The target was an AlpA family phage regulatory protein from Phyllobacteriaceae.

Target sequence: MSVRFPVDPRMIPPQKVARRLGVSVATFREKLPALLADGFPKPDSILGNFCLQAVDRWIDQKAGLLPEDDPVSAQAAMLRSVRERAWAK

Starting nanobody, numbered sequentially like the target: EVQLVESGGGLVQPGGSLRLSCAASGFTFSGYAMSWVRQAPGKGLEWVSYISGSRGTINYADSVKGRFTISRDNSKNTLYLQMNSLRAEDTASYYCARFDSRSMGLDVWGQGTLVTVSS

Backbone model:
């Protein structure tokens, strides 16, 4: 069994989400209501898959790794963004 | 569709107070840092304050420190700006904006709410 060419999926099934979080799929399913209450991304309503980018962002947020968790970097980025918008208007 | 809608602006006397609100929809509000930016009549945009998602990091421009307080209620998808000890130079349209850490910029903006500080 093989994939004819590699595909880097952007939507992943619950089994891969559980692996990304370091837990069993059974634990992930059990904890999912609490995770959703804590801002974990919702699965799509048709396929039941999760956006990998959104899962990784939630992980980074919980770990304090987002750029906005560094006040110097965040303020610099926001000042730059304000200058760029004012110019474009 | 991502939307930010500001409210709470109006006419207030110097020394007065107002609280601005920004209702967010169409995205996971708690996952984004949010900012207030203002534009005085005939002037450019001035960054006012930001607050990180659920981590509670908060900063203010020097011009508003000690007078303004940014806060958020993630259960209501609402960002707030409490403005105390208002001055004539605080007269501006106030915009709520979402920070996107992937693009490192403010990617979604509201239409603004006008605050006029005058006798």
């Amino acid at each position: 069994m093989s994939v004819r060419f590699p595909v880097d999926p952007r939507m992943i099934p619950p089994q891969k989400v559980a692996r990304r979080l370091g837990v069993s799929v059974a634990t992930f399913r059990e904890k999912l209501p609490a995770l959703l209450a804590d801002g974990f991304p919702k699965p799509d309503s048709i396929l039941g898959n999760f956006c990998l980018q959104a899962v990784d962002r939630w992980i980074d947020q919980k770990a304090g790794l987002l750029p906005e968790d560094d006040p110097v970097s965040a303020q610099a980025a926001m000042l730059r963004s304000v200058r760029e918008r004012a110019w474009a208007k | 569709e991502v939307q930010l809608v500001e409210s709470g602006g109006g006419l207030v006397q110097p020394g007065g107070s107002l609280r601005l609100s920004c209702a967010a929809s169409g995205f996971t509000f708690s996952g984004y840092a949010m900012s207030w930016v203002r534009q005085a009549p005939g002037k450019g945009l001035e960054w006012v304050s930001y607050i990180s998602g659920s981590r509670g990091t908060i900063n203010y421009a020097d011009s508003v420190k000690g007078r303004f307080t940014i806060s958020r209620d993630n259960s209501k998808n609402t960002l707030y700006l409490q403005m105390n000890s208002l001055r004539a130079e605080d007269t501006a349209s106030y915009y709520c904006a979402r920070f996107d850490s992937r693009s490192m910029g403010l990617d979604v903006w509201g239409q603004g709410t006008l605050v006029t500080v005058s006798s």

Every structure and outcome here came from computational prediction, and none was measured in an experiment.

## Step 1: L106H

We began with L106H, in CDR3, and predicted affinity for the target worsened. Histidine is more polar than leucine, but neither version could be placed reliably on the target, so contacts offered no explanation. The starting sequence remained the working design.

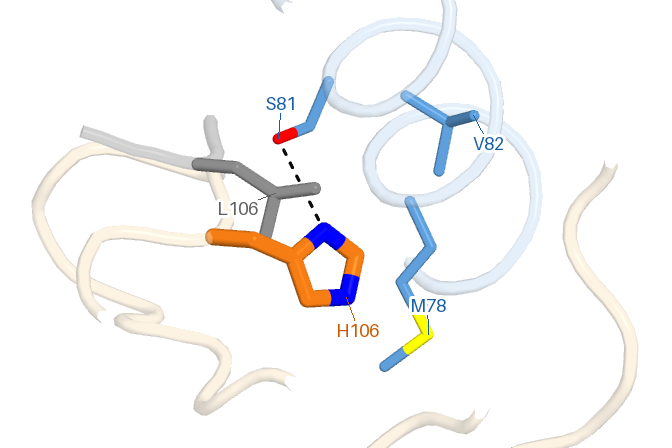
L106H near target M78, S81 and V82, with the old side chain in gray, the new in orange and target residues in blue. Here and below, any dashes link polar atoms that lie close in one sampled model; a bond that most other predictions lack is treated as absent in the text.

## Step 2: G31L and S35W

The G31L and S35W variant was predicted to bind the target worse. Both substitutions added hydrophobic bulk to CDR1, but the binding arrangement stayed uncertain and neither could be singled out. Both were dropped.

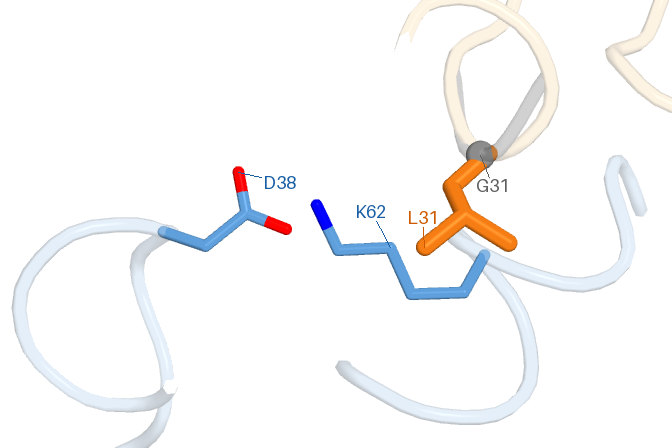
G31L near target D38 and K62, with the old binder laid onto the new pose.

## Step 3: Y32R and Y50G

Pairing Y32R in CDR1 with Y50G in CDR2 gave a predicted loss of affinity. One aromatic ring gave way to a positive charge and the other disappeared altogether. With no dependable model of the complex, the cause stayed open, and both tyrosines were retained.

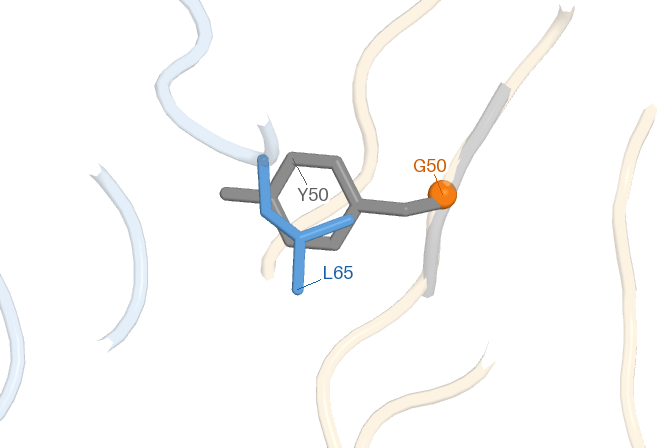
Y50G near target L65, with the old binder laid onto the new pose.

## Step 4: M104N

Next came M104N, in CDR3, and predicted affinity held about level. Exchanging a hydrophobic side chain for a short amide left the nanobody's placement unresolved, so methionine stayed.

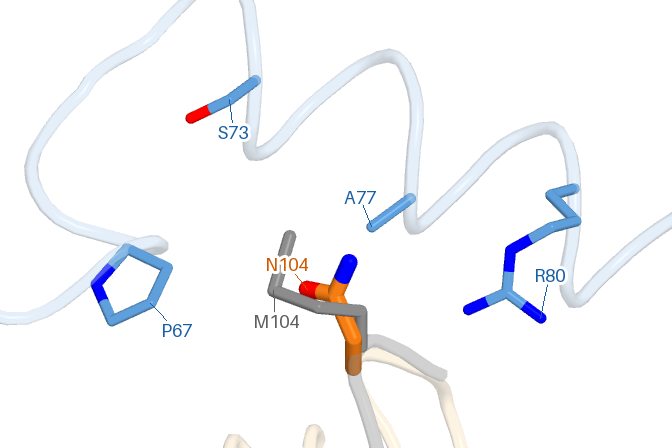
M104N near target P67, S73, A77 and R80.

## Step 5: G53R and R102L

The G53R and R102L variant was predicted to bind better, and it became the working design. A credible complex now emerged. In CDR2, R53 reached a target loop, hydrogen bonding to the backbone of L66 and P67 and lying against E68, with which it formed a salt bridge.

In CDR3, L102 rested against the target's R57, where the former arginine might have met charge repulsion. Either substitution, or both, could have produced the gain.

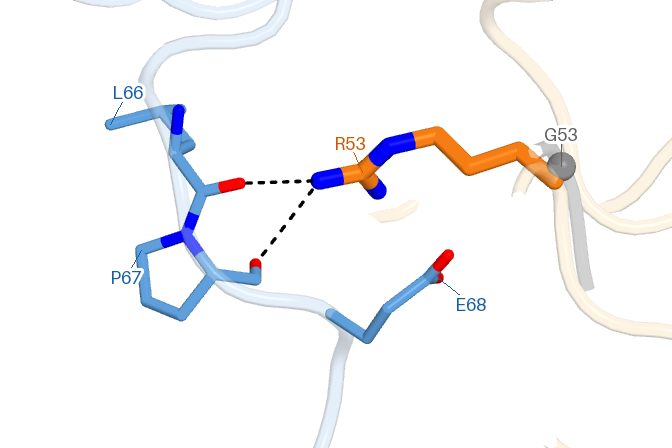
G53R with target L66, P67 and E68, with the old binder laid onto the new pose.

## Step 6: F99M

Variant F99M, in CDR3, showed a large predicted loss of affinity. The phenylalanine had sat against A74, A77 and M78 on a target helix, and with methionine the complex became uncertain again. Small alanines leave a shallow hydrophobic surface, which a broad ring plausibly covered better than a flexible chain. F99 stayed.

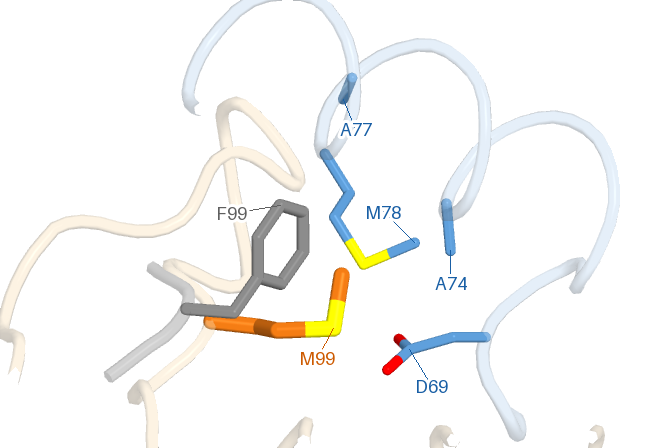
F99M near target D69, A74, A77 and M78.

## Step 7: Y32F

With Y32F, in CDR1, predicted affinity improved greatly, and the substitution joined the working design. Tyrosine had leaned against target D38 and hydrogen bonded to its side chain and to the backbone of D38 and G39. Phenylalanine kept only the packing. The binder's F27 also lost contact with D38, and R53 lost its bond to target P67.

Those losses did not explain the gain. Perhaps the hydroxyl's bonds failed to repay the cost of taking it out of water.

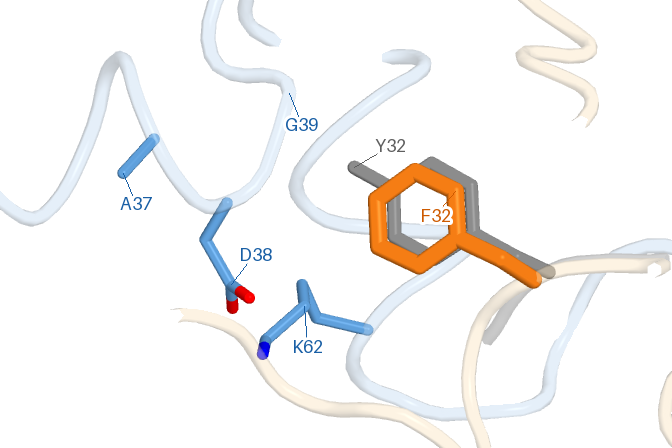
Y32F near target A37, D38, G39 and K62.

## Step 8: L106I

The L106I variant was expected to bind about equally well. Isoleucine kept leucine's packing and backbone hydrogen bond with target S81, but gave up target M78. The binder's W47 picked up M78, possibly compensating, amid other shifts along that helix. Leucine stayed.

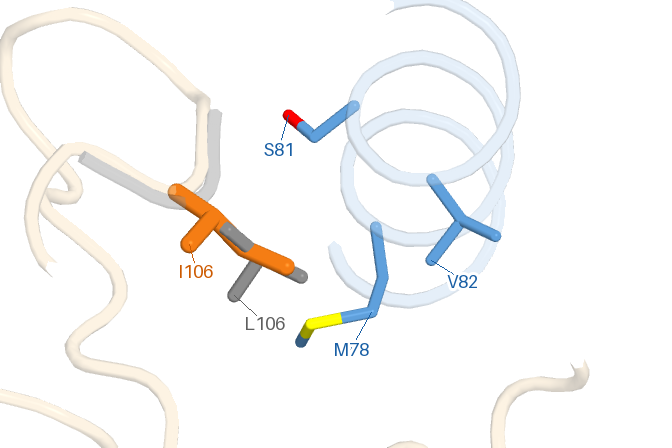
L106I near target M78, S81 and V82.

## Step 9: Y50F and L106F

Combining Y50F with L106F brought a predicted loss of affinity. F50 still met target M78 but traded Q75 for A74, while F106 reproduced leucine's contacts. Elsewhere, the binder's N59 lost its hydrogen bond to target Q75, and its S52 gained one to target E68. These modest changes did not identify a cause, and neither substitution was kept.

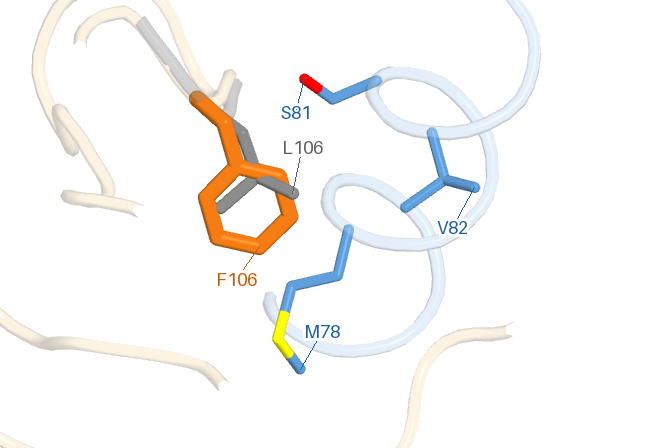
L106F near target M78, S81 and V82.

## Step 10: G31T and G105A

We then tried G31T in CDR1 with G105A in CDR3. Predicted affinity improved, and both entered the working design. G31 had only grazed target Q61, whereas T31 lay against target K62 and hydrogen bonded to it, as suits a small hydroxyl-bearing residue beside a lysine. A105, like the glycine before it, just brushed target S81, and R53 regained its bond to target P67.

Threonine made the more visible change, but replacing either glycine could have stiffened a loop, so the credit could not be divided.

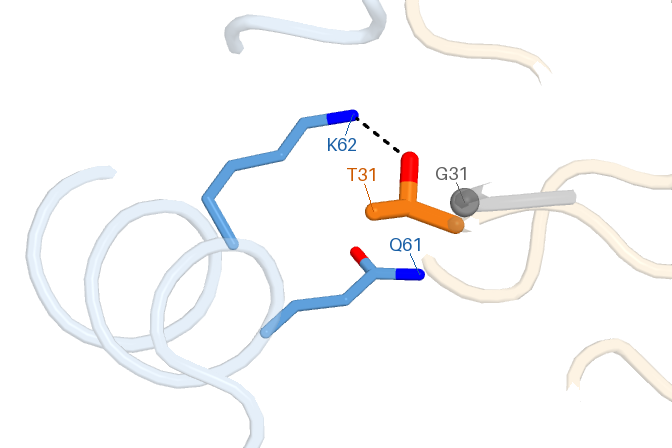
G31T near target Q61 and K62.

## Step 11: F32Y and L106W

The F32Y and L106W variant was predicted to bind worse. Y32 again hydrogen bonded to target D38. W106 spread across target A74, A77, M78 and S81, and a hydrogen bond to the backbone of A74 replaced the one to S81. Neighboring framework contacts also rearranged.

Tyrosine had already fared worse than phenylalanine at position 32, so tryptophan's own effect remained unclear. Both substitutions were discarded.

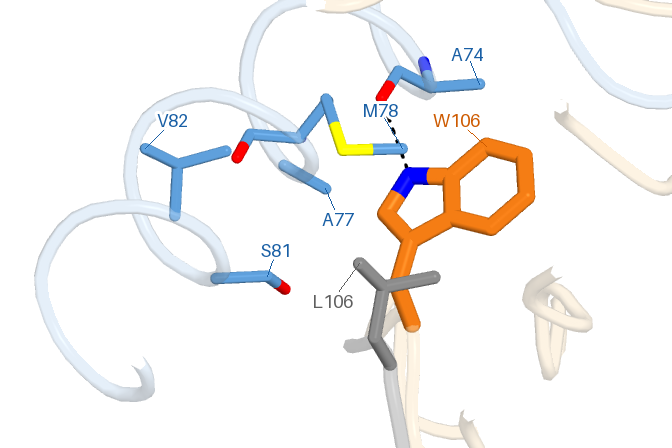
L106W near target A74, A77, M78, S81 and V82.

## Step 12: F99M

Variant F99M, tried on the updated working design, gave a large predicted loss of affinity. This time the contacts could be read: methionine held on to target M78 but lost A74 and A77, and the binder's M104 lost target S73. New contacts from the binder's W47, Y50 and N59 did not make up the difference. This supported the idea that the ring was needed to span the helix face, and F99 stayed.

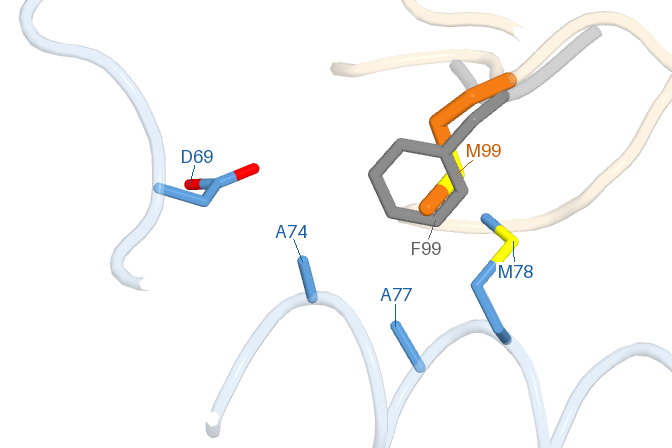
F99M near target D69, A74, A77 and M78.

## Step 13: T57R

With T57R, in CDR2, predicted affinity was roughly maintained. Threonine had rested on target P71. Arginine kept that contact, reached target E68 and hydrogen bonded to the backbone of D69. Immobilizing a long side chain may have cost what these contacts offered, and threonine was retained.

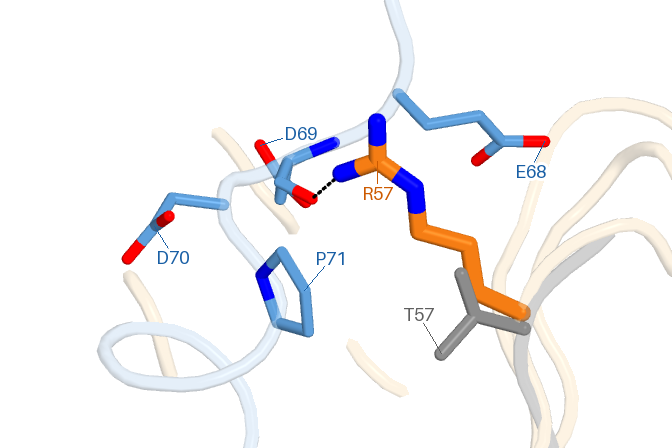
T57R near target E68, D69, D70 and P71.

## Step 14: F32I

The F32I variant was expected to bind far worse. Unlike phenylalanine against target D38, isoleucine found no lasting contact, and R53 lost its bond to target P67. Hydrophobic character alone seemed insufficient without the ring's reach and flat face. F32 stayed.

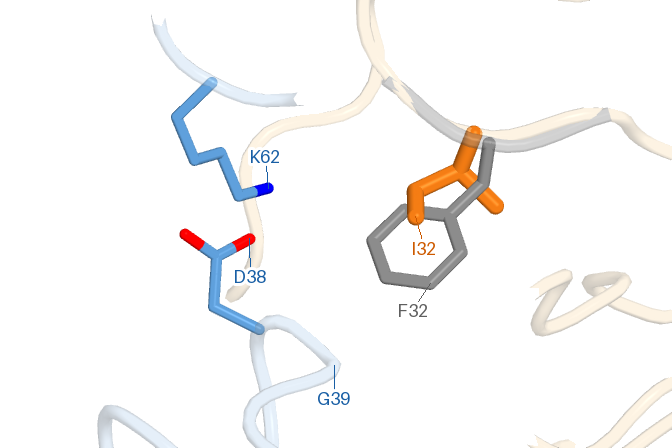
F32I near target D38, G39 and K62.

## Step 15: F32S

Variant F32S showed a large predicted loss of affinity. Serine made no persistent contact either. The neighboring T31 stopped packing against target K62, and R53 again lost its bond to target P67. The ring may therefore have supported its neighbors too, and it was retained.

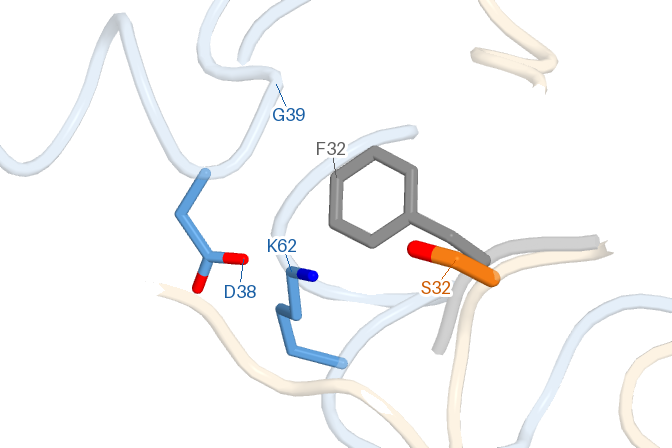
F32S near target D38, G39 and K62.

## Step 16: R53Q

Next was R53Q, and predicted affinity stayed about the same. Glutamine gave up the salt bridge and the bonds to target L66 and P67, but still lay against E68 and made a backbone hydrogen bond with it. The binder's Y50 gained a bond to the backbone of target P71. Positive charge thus seemed dispensable here, although arginine stayed in the working design.

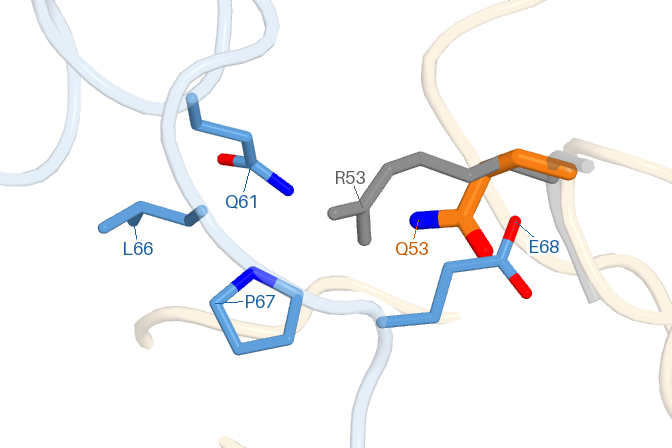
R53Q near target Q61, L66, P67 and E68.

## Step 17: A33G and T57R

The A33G and T57R variant was predicted to bind about equally well. In CDR1, glycine lost alanine's faint contact with target M78, while the new arginine, like threonine, touched only target P71. The binder's W47 and L102 gained contacts and its N59 lost one, perhaps balancing out. Neither substitution was kept.

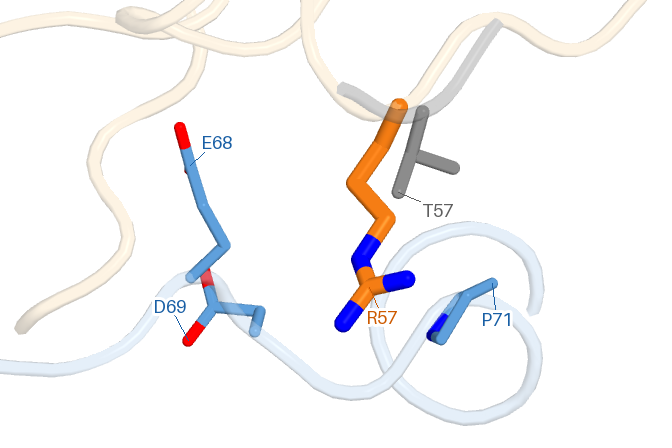
T57R near target E68, D69 and P71.

## What the predictions favored

The best design overall came from step 10 and carried G31T, Y32F, G53R, R102L and G105A. It was predicted to bind far better than the start, with moderate confidence in the modelled interface.

Final sequence: EVQLVESGGGLVQPGGSLRLSCAASGFTFSTFAMSWVRQAPGKGLEWVSYISRSRGTINYADSVKGRFTISRDNSKNTLYLQMNSLRAEDTASYYCARFDSLSMALDVWGQGTLVTVSS

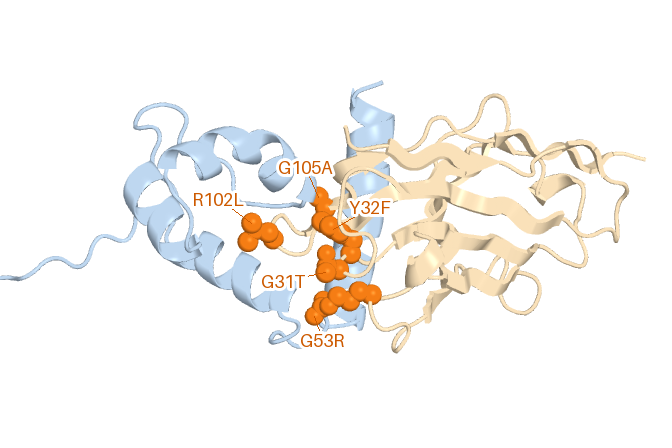
The whole final complex, with the target in pale blue, the binder in pale orange and side chains that differ from the start as orange spheres.

Above all, the predictions favored two phenylalanines: F32 against target D38, and F99 across target A74, A77 and M78. Along that same helix, they suited an aliphatic residue at binder position 106, with leucine and isoleucine about equal. Framework V37, L45, W47 and W109 extended the largely hydrophobic contact as far as target A86, though they were never varied.

Elsewhere, the predictions favored a long polar residue, arginine or glutamine, at binder position 53 beside target E68. The binder's T31, bonded to target K62, L102, finally resting on target P41, and A105 each helped only as part of a pair, so their individual worth remained uncertain.

The predictions argued against replacing F32 with tyrosine, isoleucine or serine, and against methionine at position 99. Histidine at 106 fared worse, as did both pairs that put phenylalanine or tryptophan there, and arginine at binder position 57 added nothing. For this target, they favored well-fitted rings over extra hydrogen bonds or charge.